Variants of a minibinder against a gamma-butyrobetaine hydroxylase-like domain

The target is a gamma-butyrobetaine hydroxylase-like N-terminal domain-containing protein from Pseudomonadota.

Target sequence: MSAPRPIDIVLHRASHVLEIAWEDGLRHRLPFEYLRVESPSAEVQGHGPGQKVLVAGKRDVGIDAIEPVGHYAVLLRFDDGHASGLFSWPYLRQLGEEQESRWAGYLAALEAAGLSR

Starting binder sequence: NIIRAEANYNEGDEEGYERLREPYIENITALLEAYRESEGIIALYTRRRLLESMGTAREIFPDDPEMVAFLERIEREKEEADAELERRAAQ

Predicted structure:
Amino acid sequence: MSAPRPIDIVLHRASHVLEIAWEDGLRHRLPFEYLRVESPSAEVQGHGPGQKVLVAGKRDVGIDAIEPVGHYAVLLRFDDGHASGLFSWPYLRQLGEEQESRWAGYLAALEAAGLSR
Amino acid sequence: NIIRAEANYNEGDEEGYERLREPYIENITALLEAYRESEGIIALYTRRRLLESMGTAREIFPDDPEMVAFLERIEREKEEADAELERRAAQ
């Protein structure tokens, strides 16, 4: 079966959180920083070899717009100029369900790279 | 401030996905390149990102022959990178 679809998507700009209500009754609150570092459209960073796709320094990033794309994705327009990440409903659902483990993996990668949030 | 995006399933534009193909190809290419150059925990993180981006591309572009061929090539190159990183870690 396909993933549940969202029935409501809300950007909370002051608290830097995207809120999703799913048709199966669950709700997720996804920090903008988390969405930015997990964006499916990577950017080359000025870091060392093997680290050039590791996104850092996005603690305060905002999101200015949501653009629906097709029937099952949104394009998120971040205020740092990143506006090429397409977040499908299955991916957003996975991000919500695996938030703790994914965030921990990101932080471990930053530490190994000598980078900070 | 609050920005609300309504999930309107009857007004989606399936053709909108075509403008996103190139960004996905660029992203996956960059992740593979970064993976080849990485080691340790950074390699594990990068590999997860690569696999997820490949999976998402398969979901979004399931019938796109160019994307299918690209992803088959990336899978082979990822396997080559897996072997190379394993050799380096054993040295």
């Amino acid at each position: 079966m396909s993933a549940p679809r969202p029935i409501d998507i809300v950007l909370h700009r002051a608290s830097h959180v995207l809120e999703i209500a799913w048709e199966d009754g669950l709700r997720h609150r996804l920090p903008f920083e988390y969405l930015r570092v997990e964006s499916p459209s990577a950017e080359v960073q000025g870091h060392g070899p093997g680290q050039k796709v590791l996104v850092a320094g996005k603690r305060d990033v905002g999101i200015d717009a949501i653009e629906p794309v097709g029937h099952y994705a949104v394009l998120l327009r971040f205020d740092d100029g990143h506006a090429s990440g397409l977040f499908s409903w299955p991916y957003l659902r996975q991000l919500g369900e695996e938030q703790e483990s994914r965030w921990a993996g990101y932080l471990a990668a930053l530490e190994a790279a000598g980078l900070s949030r | 401030n609050i920005i609300r995006a309504e999930a309107n399933y009857n007004e989606g534009d399936e053709e909108g996905y075509e403008r996103l193909r190139e960004p996905y190809i660029e992203n996956i290419t960059a992740l593979l390149e970064a993976y080849r150059e990485s080691e340790g925990i950074i390699a594990l993180y990068t590999r997860r990102r690569l696999l997820e981006s490949m999976g998402t591309a398969r979901e979004i572009f399931p019938d796109d022959p160019e994307m299918v061929a690209f992803l088959e090539r990336i899978e082979r190159e990822k396997e080559e990178a897996d072997a190379e990183l394993e050799r380096r870690a054993a040295q």

Every structure and effect on binding described here is computed rather than measured.

The first variant carries G12S, at a binder loop glycine whose backbone hydrogen bonds to target H71. Predicted binding is essentially unchanged. The serine makes no lasting contact, but binder Y9 now meets H71, which may offset the loss. The starting design remains the template, the best design so far and the basis for each new variant.

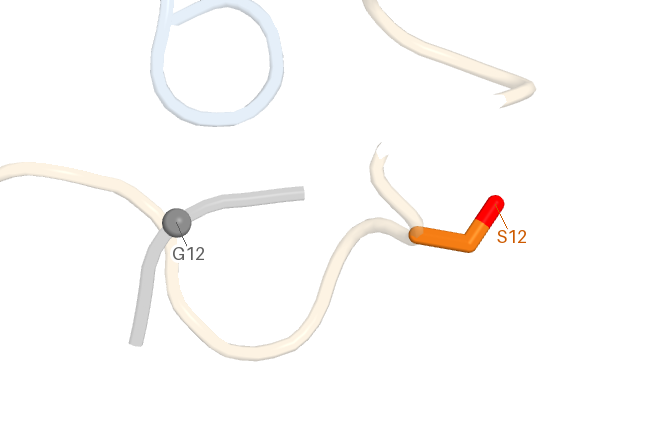
G12S with the old binder laid onto the new pose, the old residue gray and the new orange; target residues, blue in close-ups, are too distant to be drawn. Only one of the repeated predictions is pictured each time, with dashes for its possible hydrogen bonds; the text counts only contacts that most of the models share.

R49M replaces an arginine in the binder's second helix that lies against target E38 and hydrogen bonds to the backbone of V37 and S39. The variant is a far poorer predicted binder and cannot be placed reliably on the target. Methionine keeps much of the length but cannot donate hydrogen bonds from its side chain, so the arginine's charged tip is probably an anchor.

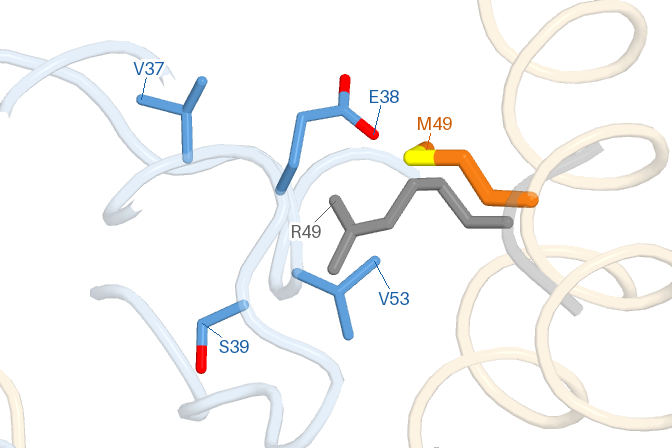
R49M laid onto the template's pose, with target V37, E38, S39 and V53.

I42W+R48H changes two residues of the same helix. Binder I42 touches target Q51, A112 and A113, while binder R48 forms a salt bridge with target E38 and sits against the like-charged R102. Predicted binding is sharply reduced, and no dependable pose emerges. Tryptophan may be too large for the alanine-lined surface, or histidine may fail to replace the salt bridge, but the effects cannot be separated.

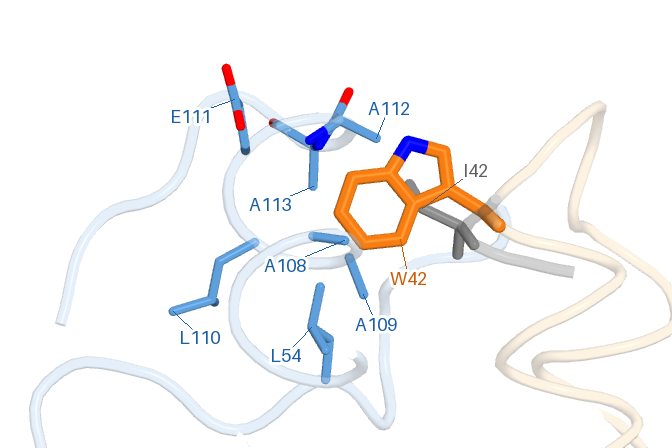
I42W laid onto the template's pose, near target L54, A108, A109, A112 and A113.

In Y9D+A34W, the binder's loop tyrosine originally rests on target R5, and its first-helix alanine on target V53. This variant is expected to be a much weaker binder. Its placement is uncertain, and either the loss of an aromatic surface or crowding around V53 could be responsible.

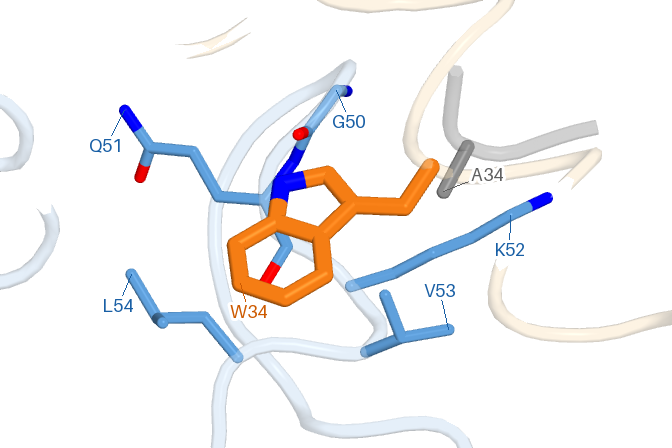
A34W laid onto the template's pose, beside target G50 through L54.

E52S replaces a second-helix glutamate that forms a salt bridge with target R102 but also lies near the acidic target residues E38 and E98. Predicted binding is greatly improved, and the variant becomes the template. The serine hydrogen bonds to R102; elsewhere, binder Y9 gains contact with target H71 and binder N1 stops leaning on target R13. A small, neutral hydroxyl probably keeps a polar link to the arginine while removing repulsion from the two glutamates.

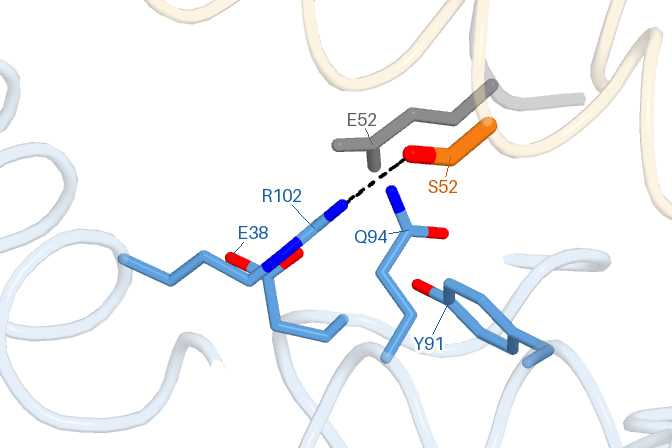
E52S among target E38, Y91, Q94 and R102.

A7L enlarges an alanine in the loop after the binder's strand, where it touches target P6. The result is a better predicted binder, and the mutation joins the template. Leucine reaches target P6, I7, D8, I9 and W89, and binder Y9 adds a hydrogen bond to the P6 backbone. The longer side chain appears to fill a largely hydrophobic patch that alanine leaves open.

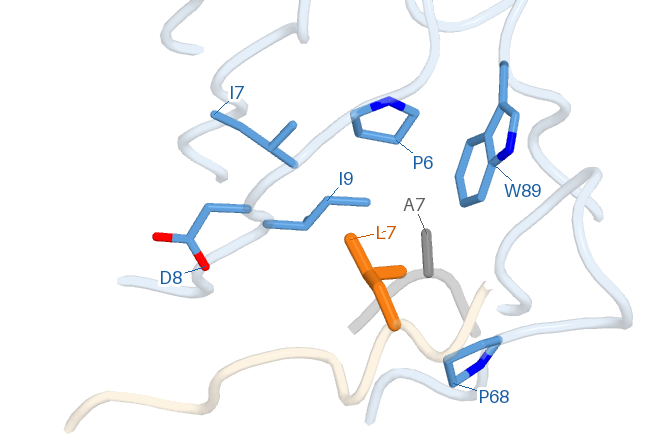
A7L with target P6, I7, D8, I9, P68 and W89.

Y9F+R19I alters that binder tyrosine, which by now also touches target R5, H71 and W89, and a first-helix arginine that contacts target V69 and pairs with E67. Predicted binding is about the same, so the template stays. Binder F9 lies against R5 and P6, binder I19 keeps the V69 contact, and binder R48 picks up target S101. The tyrosine's hydrogen bond and the arginine's salt bridge both seem dispensable while nonpolar contact remains.

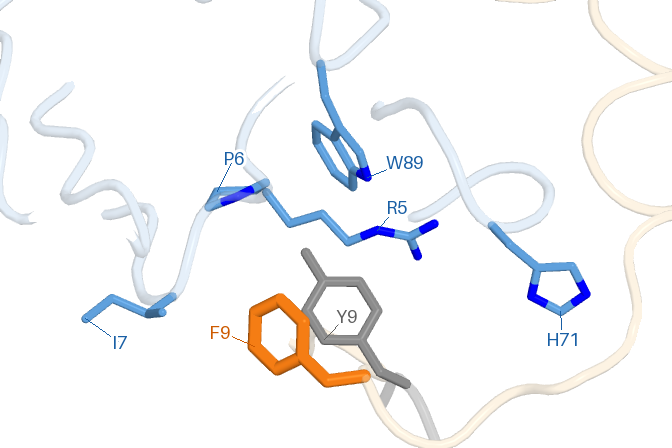
Y9F with target R5, P6, I7, H71 and W89.

E14V+E37L makes two first-helix glutamates hydrophobic. Binder E14 has no consistent partner on the target, whereas E37 forms a salt bridge with target K52. The pair gives a far poorer predicted binder with no reliable pose. Losing the salt bridge is a plausible cause, though valine, a weak helix former, could also disturb the binder itself.

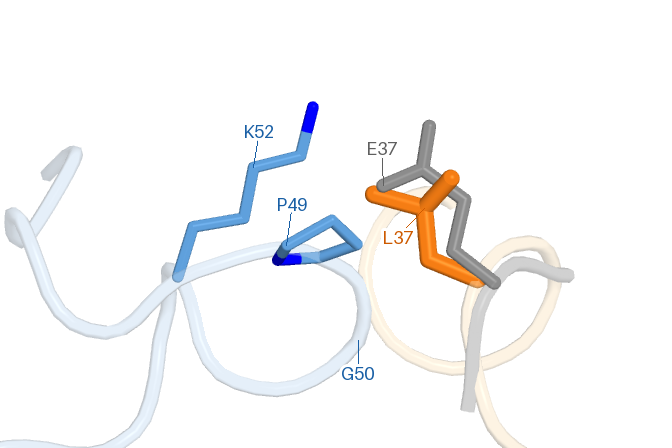
E37L laid onto the template's pose, near target P49, G50 and K52.

S38Q lengthens a serine in the loop between the binder's first two helices, where it touches target G50. Predicted binding is reduced. Glutamine loses that contact and only grazes target V53, suggesting that a short side chain fits better where the two loops meet.

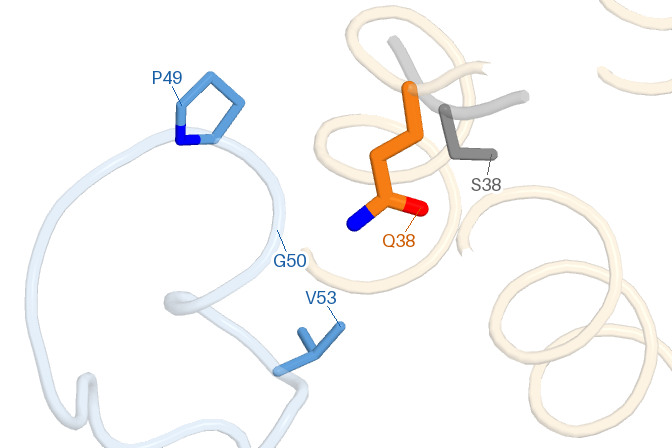
S38Q beside target P49, G50 and V53.

N8S shortens a binder loop residue whose backbone hydrogen bonds to target H71. A much weaker binder is expected, and its position on the target is unresolved. The contacts do not explain this, since serine offers the same backbone groups. Asparagine may help hold the loop in shape.

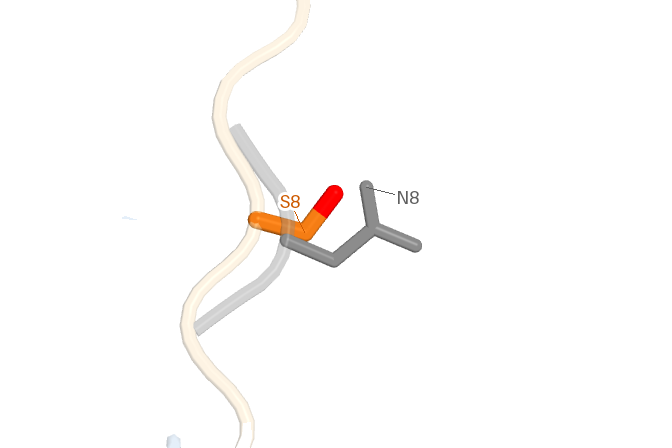
N8S, with no target residue near enough to be drawn.

L20A trims a first-helix leucine that rests against target L86. Predicted binding is greatly reduced, leaving no trustworthy pose. Alanine is probably too short to maintain the hydrophobic contact between this helix and the target's strands.

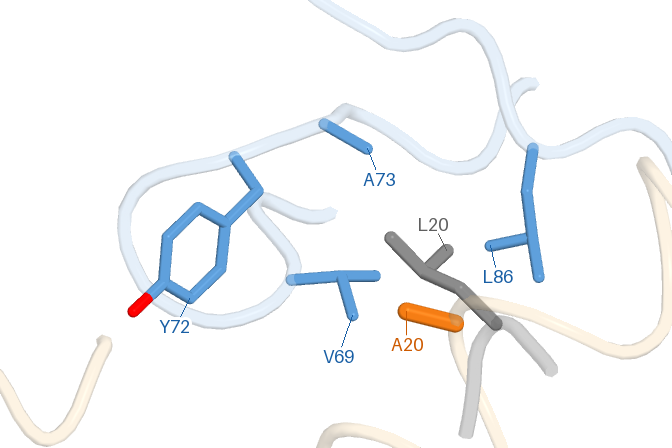
L20A laid onto the template's pose, with target V69, Y72, A73 and L86.

I2V+E26D shortens a binder strand residue touching target V10 and a first-helix residue at the edge of target A42. Predicted binding is effectively unchanged, and neither mutation is kept. Valine brushes target V10, L11 and H12, aspartate has no regular contact, and binder N1 meets target A14. Both positions look peripheral enough to accept conservative changes.

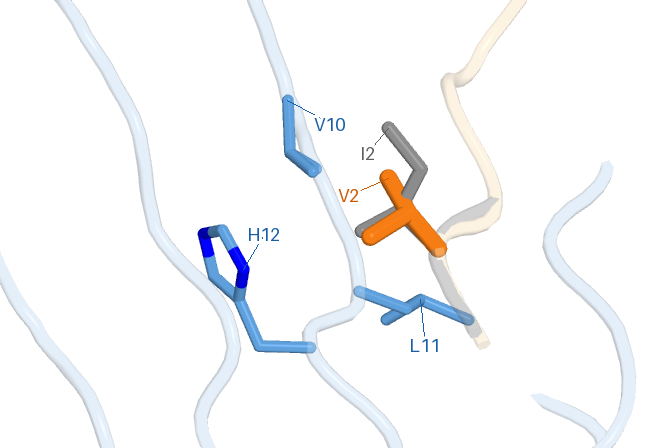
I2V alongside target V10, L11 and H12.

E59R reverses the charge of a second-helix residue that lies against target P90. This is a far poorer predicted binder, with no well-defined placement. The proline contact alone does not account for the drop; arginine's positive charge or bulk may be unwelcome here.

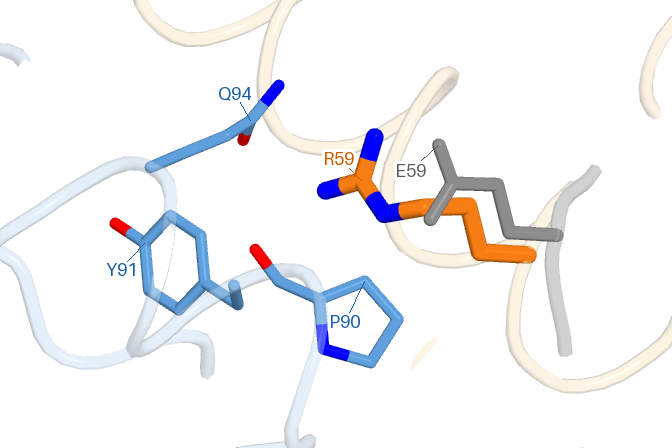
E59R laid onto the template's pose, near target P90, Y91 and Q94.

P23S+S53Q replaces a first-helix proline touching target L86 and a second-helix serine with no persistent target contact. The variant is expected to be a much stronger binder and becomes the template. Binder S23 still meets L86, while binder Q53 only skims target P40 and Y91. Other contacts shift: binder Y24, A30 and I42 settle against target S88, A42 and L54, respectively, and binder L31, A34 and R49 lose contacts with target V53. Removing a proline from a helix may let the binder seat itself better, but neither mutation is tested alone, so the gain belongs to the pair.

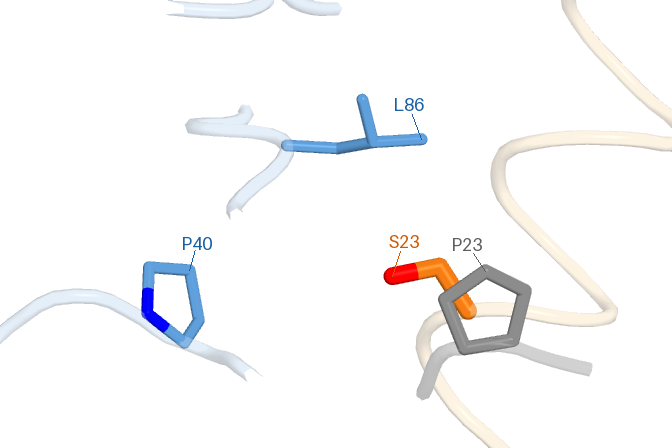
P23S with target P40 and L86.

T46V swaps a hydroxyl for a methyl group at a second-helix position touching target V53. Predicted binding stays level, and the template is retained. Valine keeps the contact and binder L31 and A34 return to V53, while the salt bridge from binder E33 to target K52 is among the contacts lost. The threonine hydroxyl seems to contribute little.

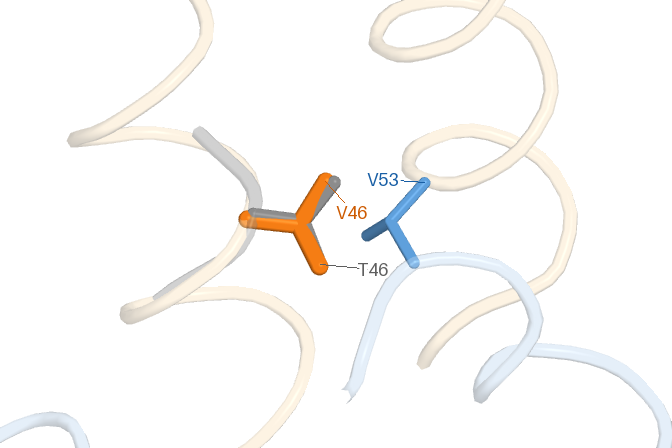
T46V next to target V53.

E59M puts a neutral, flexible side chain in place of the binder glutamate beside target P90. The variant is neither a better nor a poorer predicted binder and is not carried forward. Methionine holds the P90 contact and also reaches target A3. A negative charge thus appears unnecessary, which points to arginine itself as the problem in E59R.

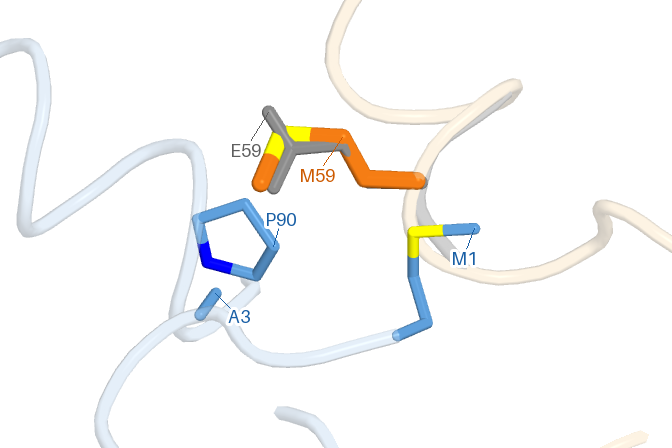
E59M with target M1, A3 and P90.

T46R introduces a long, charged side chain where the binder's threonine meets target V53. Predicted binding is again about unchanged, as is the choice of template. Arginine makes only glancing contact with target K52, V53 and L54, and binder E33 and E37 both lose their salt bridges to K52. Position 46 therefore looks tolerant, and the loss of a K52 salt bridge becomes a less convincing explanation for E14V+E37L, although that variant has an earlier template.

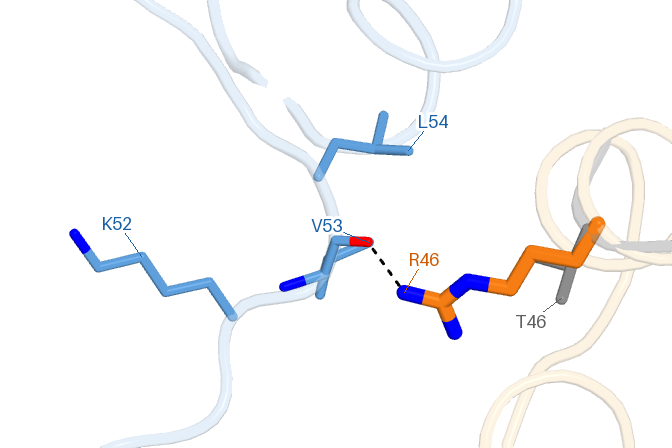
T46R beside target K52, V53 and L54.

I2F places an aromatic ring on the binder's strand, where isoleucine lightly touches target V10, L11 and H12. There is no appreciable change in predicted binding, and the mutation is set aside. Phenylalanine rests on V10, but extra bulk seems to offer little at this edge.

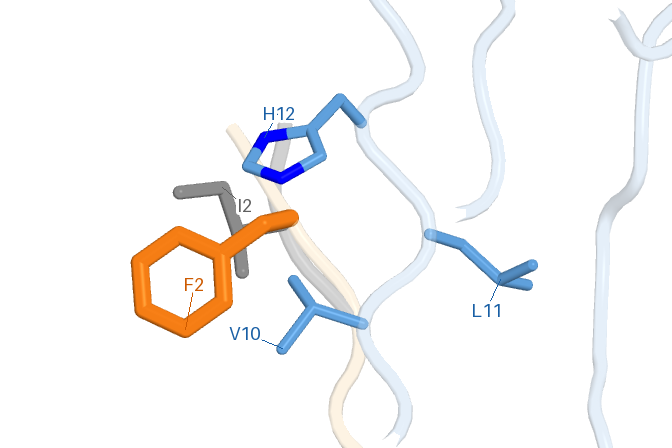
I2F alongside target V10, L11 and H12.

The best design overall carries A7L+P23S+E52S+S53Q. It is a far better predicted binder than the starting design, and its interface is modelled with confidence.

Final binder sequence: NIIRAELNYNEGDEEGYERLRESYIENITALLEAYRESEGIIALYTRRRLLSQMGTAREIFPDDPEMVAFLERIEREKEEADAELERRAAQ

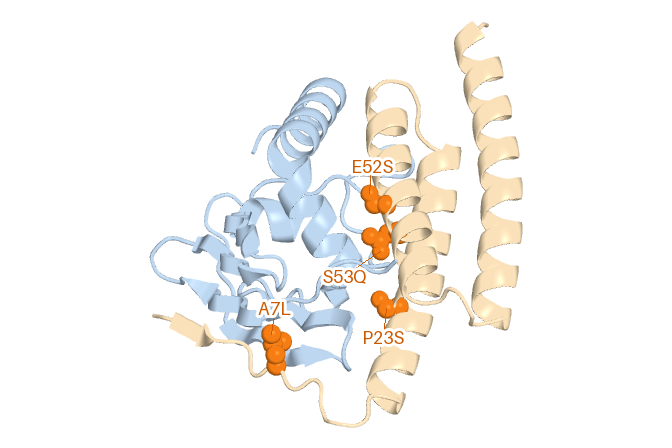
The final complex, with the target pale blue, the binder pale orange and the side chains that differ from the start as orange spheres.

The predictions favor a binder that pairs its backbone at positions 1, 3 and 5 with target R13, L11 and I9, then covers the neighboring hydrophobic surface. Leucine is preferred to alanine both at binder position 7, against target P6, I9 and W89, and at position 20, against target Y72, A73 and L86. On the second helix, binder I42 and Y45 cover target L54 and the helical face around A109, though neither is varied alone.

Around target E38, the predictions favor arginine at binder position 49, where it adds a salt bridge to its hydrogen bonds with the target backbone. Position 52 does best with a small, neutral polar residue that can bond to target Q94 and R102 without bringing another acid near E38 and E98. Binder S23 and Q53 are best kept together, along with asparagine at 8 and a short side chain at 38.

Binder positions 2 and 46 accept varied side chains with no predicted gain, and position 59 takes glutamate or methionine against target P90. The predictions argue against arginine at 59, glutamate at 52, and stripping R49 of its polar tip or L20 of its bulk. They also disfavor I42W+R48H, Y9D+A34W and E14V+E37L, without establishing which member of each pair is responsible.